# Designing a minibinder for bacterial tRNA-specific adenosine deaminase

Target sequence: MGIALEQARAAGAAGDVPVGAAIAIDGQLVATGRNRRQATGDPTAHAEIEALRAAARRVGNWRVEGTLYVTQEPCPMCAGALVNARVRRLVYGCDNPKAGAVRTLYAIPTDGRLNHRVEVVGGVRAGECGALLTAFFEALRARKAAARTAGGEAVPPGRHDETDTER

Starting binder, the initial lead: LEELWRSMSDEQLDRLAAAIERAIEENEGRGDPLLDARLWGILQMLAAYQYFPGDDEEAFYDAMSQ

Folding the sequences together gives this model.
């Protein structure tokens, strides 16, 4: 999980939501990945997808039969991808309330109707994983508030209908 | 979940965040890693929502996603 957290921090520093991943096979690190959606403009550039693609290239096989570590619960795309890759074990940090596909909205990696089942361990260093995400958004909110104060008190009301949030 | 948050003021959302943080503290001694994962997931979603408040759900969804 430590290497995945380093990748998550690198994603945050690059302006992406701070999610990171790592893959180990037979106890050895074979690949890492981090969220690069904003950096690349690629809607599939999730930490899990980048780690899986890198691991497959390194082992020379589409079968990535190891442990995937990720700082946040995989979305439906990534949950399906790790099943397709024959990942043996998924270790994740905090839940993804909006799109989580391991236990939140769906249970794709453990669905018995699929032709491969994944061992799942959730909540590993969840506080560290969640705090990166929380701090990322708090920093963005603080910058928005500071820009409003530096620009004066006149906030343009020609915004949208979300009036509760003007101040 | 965010539909409920849309009707709340910034002060109400701050109080909700503090309540979630207290729940995290209360569960540290119990060692329930899946409850920790859920509470931290909700807390970070709330933080994202407070950055993209109001009716702009698409911007909020974009911010929540990798």
């Amino acid at each position: 999980m430590g290497i995945a957290l380093e990748q998550a921090r690198a994603a945050g520093a690059a302006g992406d939501v701070p999610v990171g991943a790592a893959i180990a096979i037979d106890g050895q690190l074979v690949a890492t990945g981090r969220n690069r959606r904003q950096a690349t403009g690629d809607p599939t550039a999730h930490a899990e997808i980048e780690a899986l693609r890198a691991a497959a290239r390194r082992v020379g096989n589409w079968r990535v039969e190891g442990t995937l570590y990720v700082t946040q619960e995989p979305c439906p795309m990534c949950a399906g991808a790790l099943v397709n890759a024959r990942v043996r074990r998924l270790v994740y940090g905090c839940d993804n309330p909006k799109a989580g596909a391991v236990r939140t909205l769906y249970a794709i990696p453990t669905d018995g109707r699929l032709n491969h089942r994944v061992e799942v361990v959730g909540g590993v260093r969840a506080g560290e994983c969640g705090a990166l995400l929380t701090a990322f958004f708090e920093a963005l909110r603080a910058r928005k508030a500071a820009a409003r104060t530096a620009g004066g008190e006149a906030v343009p009301p020609g915004r949208h209908d979300e009036t509760d949030t003007e101040r | 979940l965010e539909e409920l948050w849309r009707s709340m003021s910034d002060e109400q959302l701050d109080r909700l965040a503090a309540a979630i943080e207290r729940a995290i503290e209360e569960n540290e001694g119990r060692g329930d890693p899946l409850l920790d994962a859920r509470l931290w997931g909700i807390l970070q979603m709330l933080a994202a929502y407070q950055y993209f408040p109001g009716d702009d759900e698409e911007a909020f969804y974009d911010a929540m996603s990798q």

All structures and outcomes here are computed predictions, untested by experiment.

## Variant 1

Q: Are the binder mutations Asp62Glu and Ser65Asn a predicted upgrade over the current lead?

A: No, they are a downgrade. In the lead, Asp62 makes a backbone hydrogen bond with target Arg37, and Ser65 grazes target Val17, Asn35 and Arg37. The variant has no reliable placement on the target. Both replacements are larger, so crowding is possible, but their effects cannot be separated.

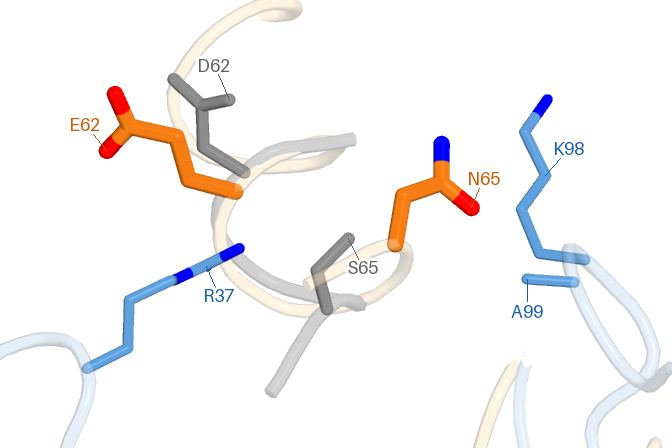
Ser65Asn and Asp62Glu near target Arg37, Lys98 and Ala99, with old side chains gray, new ones orange and target residues blue. Here and below, any dashes link polar atoms that lie close in one sampled model; the text goes by what most predictions agree on, which may be fewer bonds.

## Variant 2

Q: What does Pro33Arg do to the binder's predicted affinity?

A: Nothing meaningful, and the lead stays. Proline and arginine both rest against target Gly123 from helix 3, and the added charge finds no partner.

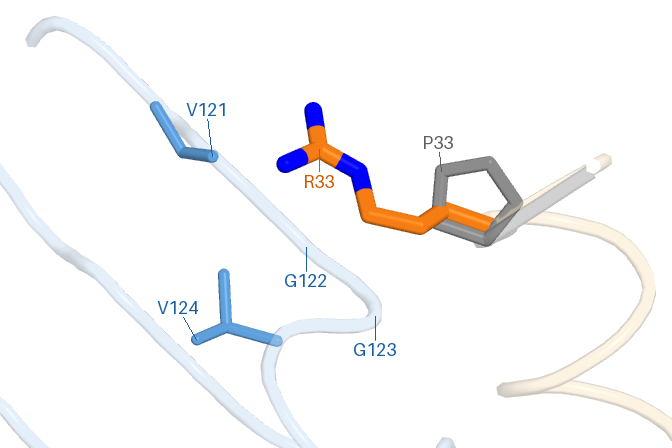
Pro33Arg beside target residues Val121 to Val124.

## Variant 3

Q: Following Gln44Pro and Gly54Pro, how does modelled binding compare with the current lead?

A: It is comparable, so neither is kept. Gln44 lies against target Leu133, while Pro44 also reaches Gly130 and Thr134, and binder Met64 picks up target Phe137. Meanwhile, binder Pro33, Ala37 and Trp40 lose packing with target Gly123, Cys94 and Ala131, respectively. These changes may cancel out. Loop position 54 has no lasting contact either way.

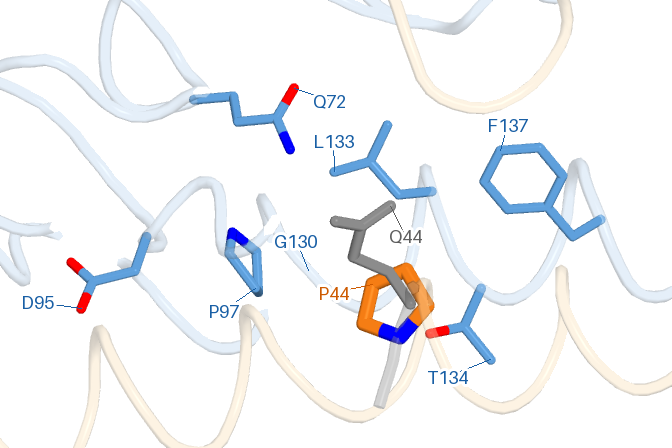
Gln44Pro with target residues including Gly130, Leu133 and Thr134.

## Variant 4

Q: Say we introduce Trp40Arg, Leu43Asn and Met45Val. Is the prediction a gain, a loss or no real change in binding?

A: A loss, with no dependable bound structure. In the lead's helix 3, Trp40 covers target Ala126, Gly127, Gly130 and Ala131, Leu43 brushes target Thr134, and Met45 meets target Pro97. Glycines and alanines leave a helix surface open to a broad ring, so a charged arginine may suit it poorly, though the other mutations could also contribute.

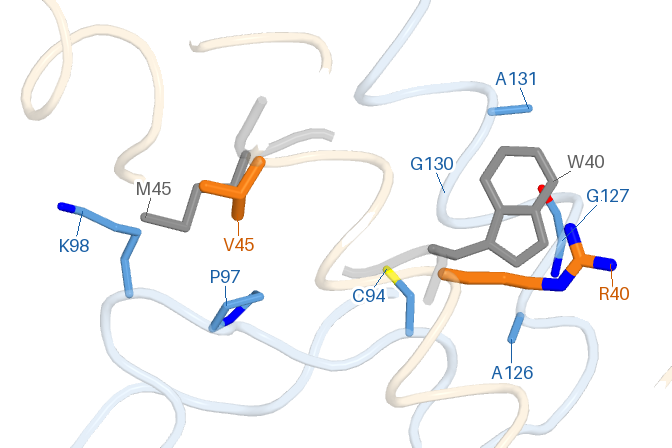
Trp40Arg and Met45Val with target residues including Pro97, Gly127 and Gly130.

## Variant 5

Q: In short, what is the expected effect of Glu21Arg and Gln44Tyr?

A: They are expected to enhance binding, and this variant becomes the lead. Glu21 has no steady partner, whereas Arg21 forms a salt bridge from helix 2 to target Glu138. Tyr44 keeps the contact with target Leu133, adds packing against Cys94, Pro97 and Thr134, and hydrogen bonds to Gln72 and the Asp95 backbone. Binder Met64 also reaches target Pro97. Charge pairing and a ring with a polar tip both plausibly help, but neither is tested alone.

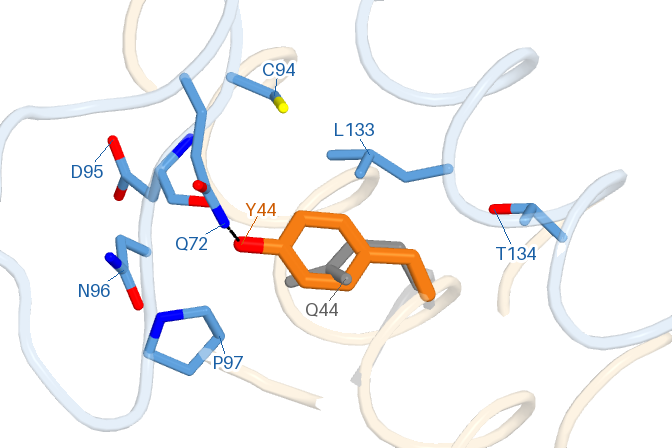
Gln44Tyr with target residues including Gln72, Asp95, Pro97 and Leu133.

## Variant 6

Q: Do Asp14Gln, Tyr51Asp, Phe52Arg and Asp56Ala improve the modelled fit to the target?

A: No, predicted binding worsens sharply, and the binder's placement becomes uncertain. The mutations remove Asp14's salt bridge to target Arg141 and the Tyr51 ring that lies along target Leu140, Arg141 and Lys144. Binder Phe52 and Asp56 have no steady target contacts in the lead. Losing both charge pairing and packing around target Arg141 is a plausible cause.

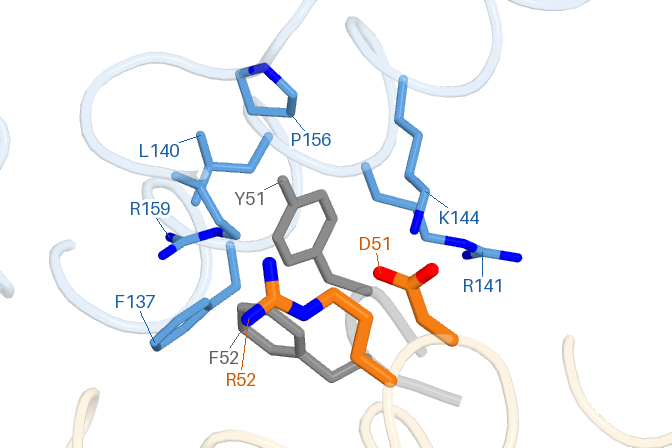
Tyr51Asp and Phe52Arg, overlaid on the lead's pose, near target Phe137, Leu140, Arg141 and Lys144.

## Variant 7

Q: Is combining Asp14Tyr, Arg38Gln and Trp40Phe a predicted upgrade?

A: No, it is a downgrade. Tyr14 gives up the salt bridge to target Arg141, and Gln38 the one to target Asp95, although it also removes a like charge near target Arg103. Phe40 covers target Ala126 and Gly127 but no longer Gly130 or Ala131. Binder Leu43 and Tyr51 also lose packing with target Thr134 and Lys144. A new backbone hydrogen bond from binder Gln66 to target His46 apparently cannot compensate.

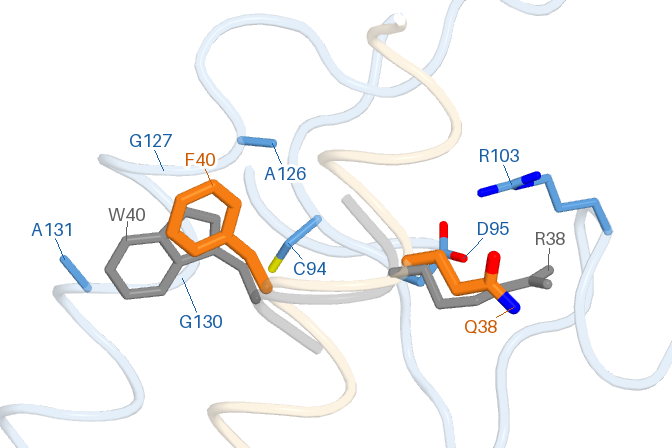
Trp40Phe and Arg38Gln with target residues including Asp95, Arg103, Ala126 and Gly130.

## Variant 8

Q: What does Tyr61Asn do to predicted affinity?

A: It raises it, and Asn61 is carried forward. In the current lead, Tyr61 on helix 4 leans against target Lys98, whereas asparagine hydrogen bonds to it. This lone mutation suggests that a compact polar group suits the lysine better than a bulky ring.

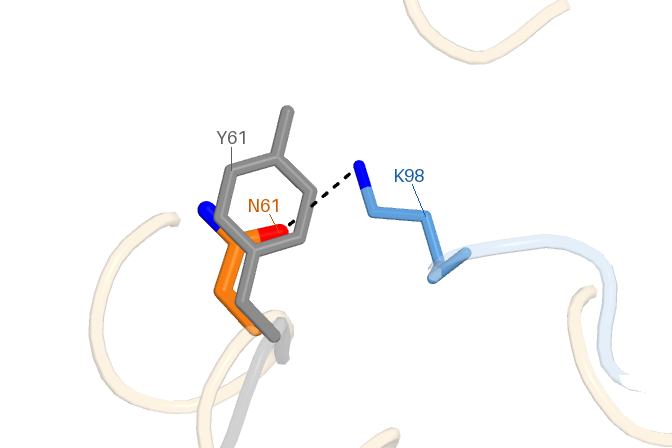
Tyr61Asn beside target Lys98.

## Variant 9

Q: With Pro33Arg made in the updated lead, how does modelled binding compare?

A: It is comparable, and the lead is unchanged. Arginine again takes over proline's packing against target Gly123 and adds no new interaction.

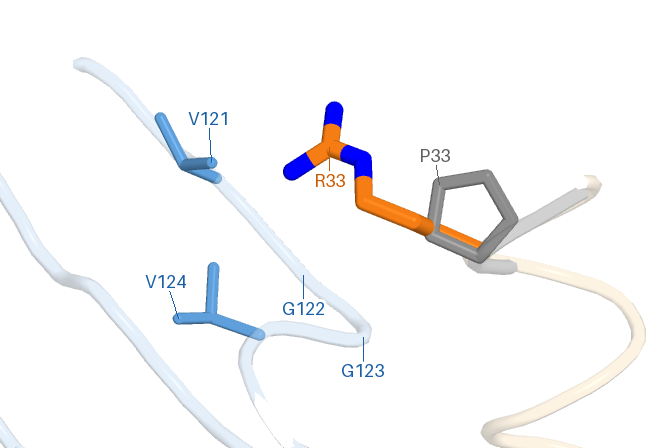
Pro33Arg near target Gly122, Gly123 and Val124.

## Variant 10

Q: Suppose we make Asp36Trp, Asp62His and Ala63Asn. Should we expect a gain, a loss or no real change?

A: A large loss. Ala63 sits against target Phe137, but the polar Asn63 only skims it and target Val17. Trp36, like the aspartate, hardly reaches target Ala126, and His62 keeps the backbone hydrogen bond with target Arg37. Binder Leu43 loses target Thr134, while Tyr44 gains a hydrogen bond to the target's Asp95 backbone. Poorer nonpolar packing may contribute, but the contacts do not explain so large a drop.

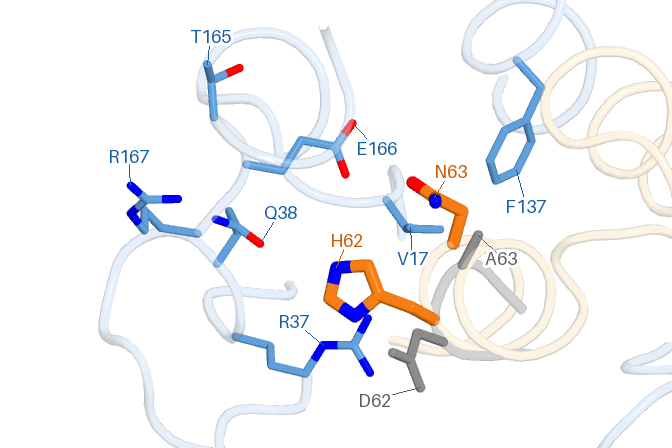
Ala63Asn and Asp62His with target residues including Val17, Arg37 and Phe137.

## Variant 11

Q: Briefly, what effect should Pro33Arg with Gln66Arg have on binding?

A: Essentially none is expected, so the lead stands. Arg33 still rests on target Gly123. At the binder's C-terminus, Arg66 turns glutamine's hydrogen bond with target Glu48 into a salt bridge and adds hydrogen bonds to Asn35, Gln72 and Glu73, but gives up Ala47. The binder shifts, with Ser65 bonding to target Arg37 and His46, and Tyr44 meeting target Phe137. A richer network does not guarantee a better prediction.

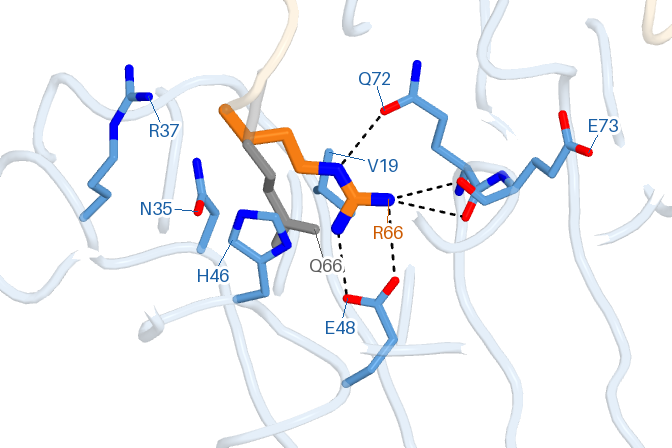
Gln66Arg with target residues including Glu48, Gln72 and Glu73.

## Variant 12

Q: Do Gln50Met and Gln66Arg improve modelled complementarity?

A: No, predicted binding is about the same, and the lead stays. Met50, in helix 3, lies against target Arg141 as glutamine does, and Arg66 again pairs with target Glu48. Binder Tyr44 and Tyr51 gain target Phe137, and Ser65 bonds to target Arg37. However, Tyr44 loses target Gln72, Pro97 and Thr134, which may offset those additions.

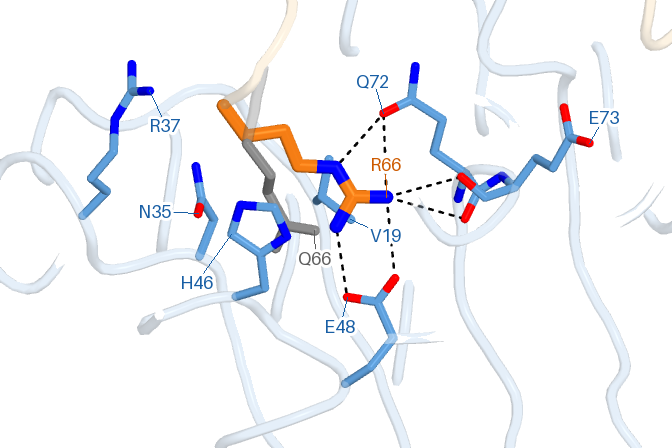
Gln66Arg among target Val19, His46, Glu48 and Gln72.

## Variant 13

Q: Are Leu1Glu, Pro33Arg, Gln50Met and Gln66Arg together a predicted upgrade?

A: Yes, and all four enter the lead. Position 1 has no steady target contact before or after, while Arg33 and Met50 maintain packing with target Gly123 and Arg141. Arg66 makes its salt bridge to target Glu48, Ser65 bonds to target Arg37 and His46, and Tyr51 gains target Phe137. Unlike in variant 12, Tyr44 keeps its contacts. The benefit may come from the combination or from Glu1 acting indirectly, and the contacts cannot settle which.

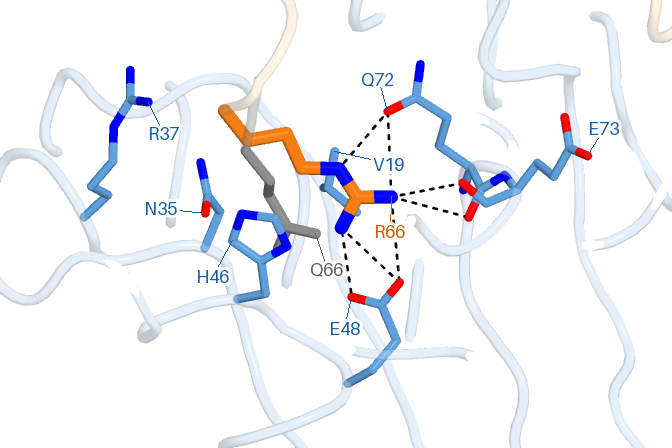
Gln66Arg near target Asn35, Arg37, Glu48 and Glu73.

## Variant 14

Q: What do Asp10Tyr, Ala37His and Asp62Tyr do to predicted affinity?

A: They lower it greatly, leaving no trustworthy pose. In the lead, Asp10 pairs with target Arg141, and Asp62 makes its backbone hydrogen bond with target Arg37. Binder Ala37 nestles against target Cys94, close enough for a backbone-to-backbone hydrogen bond with Asp95. Histidine may not fit there, although removing two negative charges could matter too.

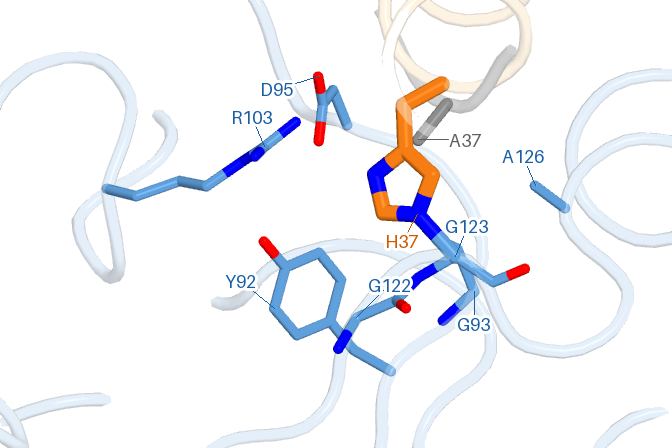
Ala37His with target residues including Gly93, Asp95 and Gly123.

## Variant 15

Q: Following Ala48Met, how does the binder compare with the current lead?

A: It is predicted to bind worse. Both side chains contact target Phe137 from helix 3, but with methionine present, binder Ala63 loses its own contact with that ring. As this is the only mutation, the likely lesson is that extra bulk at position 48 crowds a shared surface.

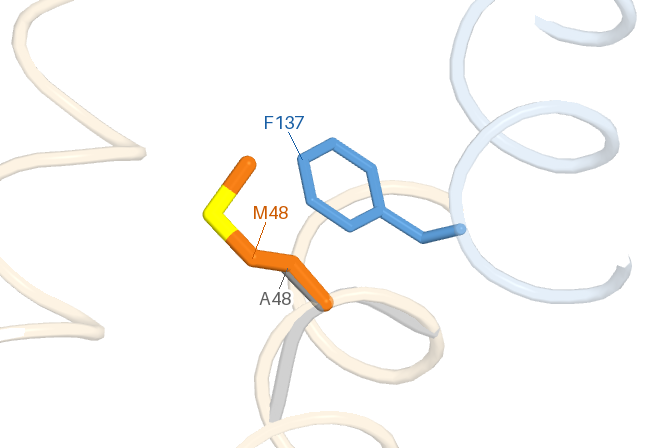
Ala48Met beside target Phe137.

## Variant 16

Q: Say we introduce Asp36Gly, Arg38Lys and Asp62Leu. Gain, loss or no real change in predicted binding?

A: Loss. Positions 36 and 38 make only glancing contacts before and after. Leu62 keeps the backbone hydrogen bond with target Arg37 and adds packing there, while binder Glu2 stops packing against target Lys98. These small changes explain little. Glycine may destabilize helix 3, or the negative charge at position 62 may be missed.

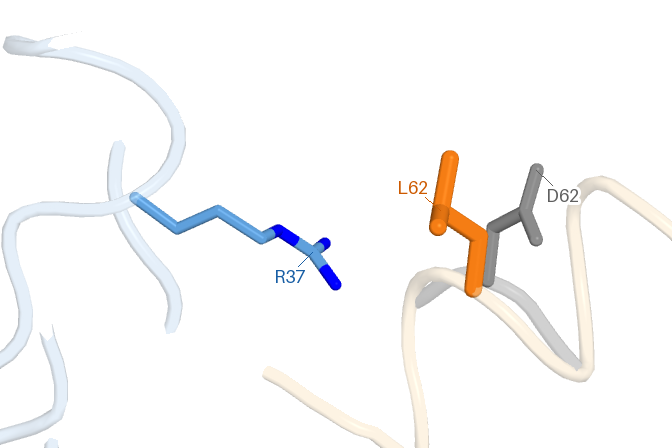
Asp62Leu beside target Arg37.

## Variant 17

Q: What is the expected effect of Arg33Gly, Ala37Ser and Ala48Met?

A: They are expected to diminish binding severely, and no convincing complex emerges. In the lead, these positions meet target Gly123, Cys94 and Phe137, respectively. Ala48Met is already unfavorable alone. The steeper fall suggests an added cost from glycine loosening the helix, a hydroxyl intruding at position 37, or both.

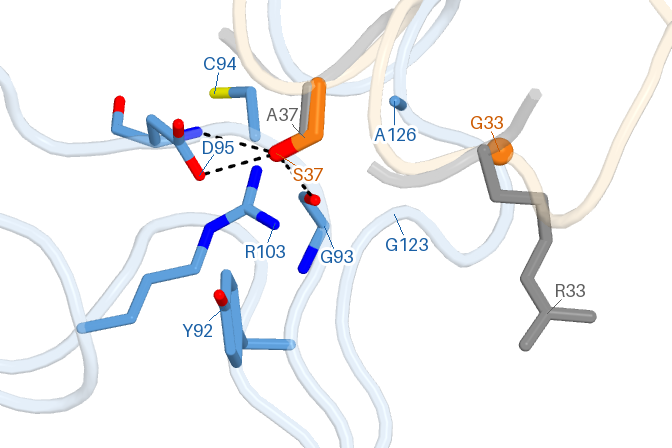
Ala37Ser and Arg33Gly with target residues including Cys94, Asp95 and Gly123.

## Variant 18

Q: Do Glu2Val, Arg15Glu and Pro53Gly improve the modelled interface?

A: Yes, predicted binding improves, and all three are kept. Val2, in helix 1, gives up glutamate's packing and salt bridge with target Lys98. Gly53 drops proline's faint loop contact with target Lys144, and position 15 has no steady partner either way. The contacts do not explain the gain, which may reflect the binder's shape or overall charge.

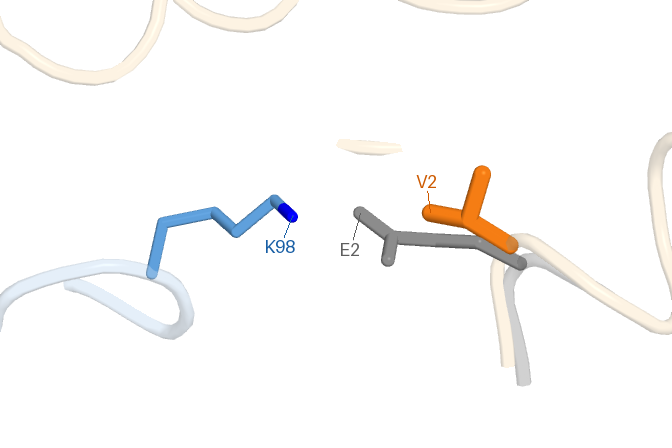
Glu2Val near target Lys98.

## What the target wants from a binder

Variant 18 is the best design overall, with a confidently modelled interface and far better predicted binding than the start.

Final sequence: EVELWRSMSDEQLDELAAAIRRAIEENEGRGDRLLDARLWGILYMLAAYMYFGGDDEEAFNDAMSR

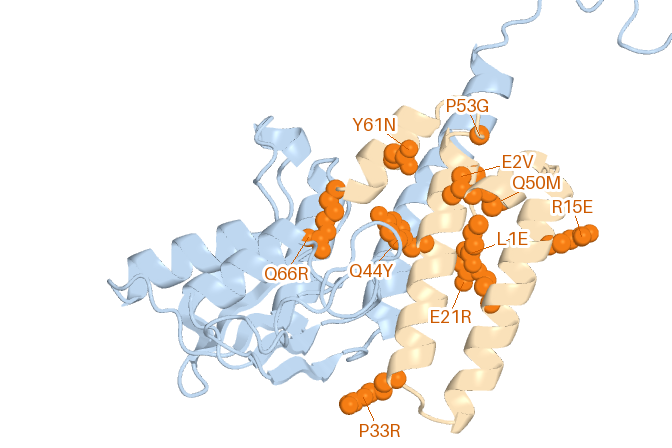
The final complex, with the target pale blue, the binder pale orange and side chains that differ from the start as orange spheres.

The predictions favor a binder whose helix 3 alternates large and small side chains. Trp40 covers the target's glycine and alanine patch, Tyr44 meets target Leu133 and Phe137, and Tyr51 spans target Phe137 to Lys144. Alanines at binder positions 37, 48 and 63 allow a close approach to target Cys94 and Phe137.

Around this core, the modelled interface pairs binder Asp14 with target Arg141, Arg21 with Glu138, Arg38 with Asp95, and Arg66 with Glu48, although Arg66 brings no gain in two of its three combinations. Asparagine is preferred to tyrosine at binder position 61, though its hydrogen bond to target Lys98 is absent from the final model. Position 33 accepts proline or arginine.

The clearest thing to avoid is methionine's bulk at binder position 48. The predictions also disfavor variants that replace Trp40, Tyr51, Ala37, Ala63, Asp14 or Asp62, but those mutations always come with others, so their individual costs remain uncertain.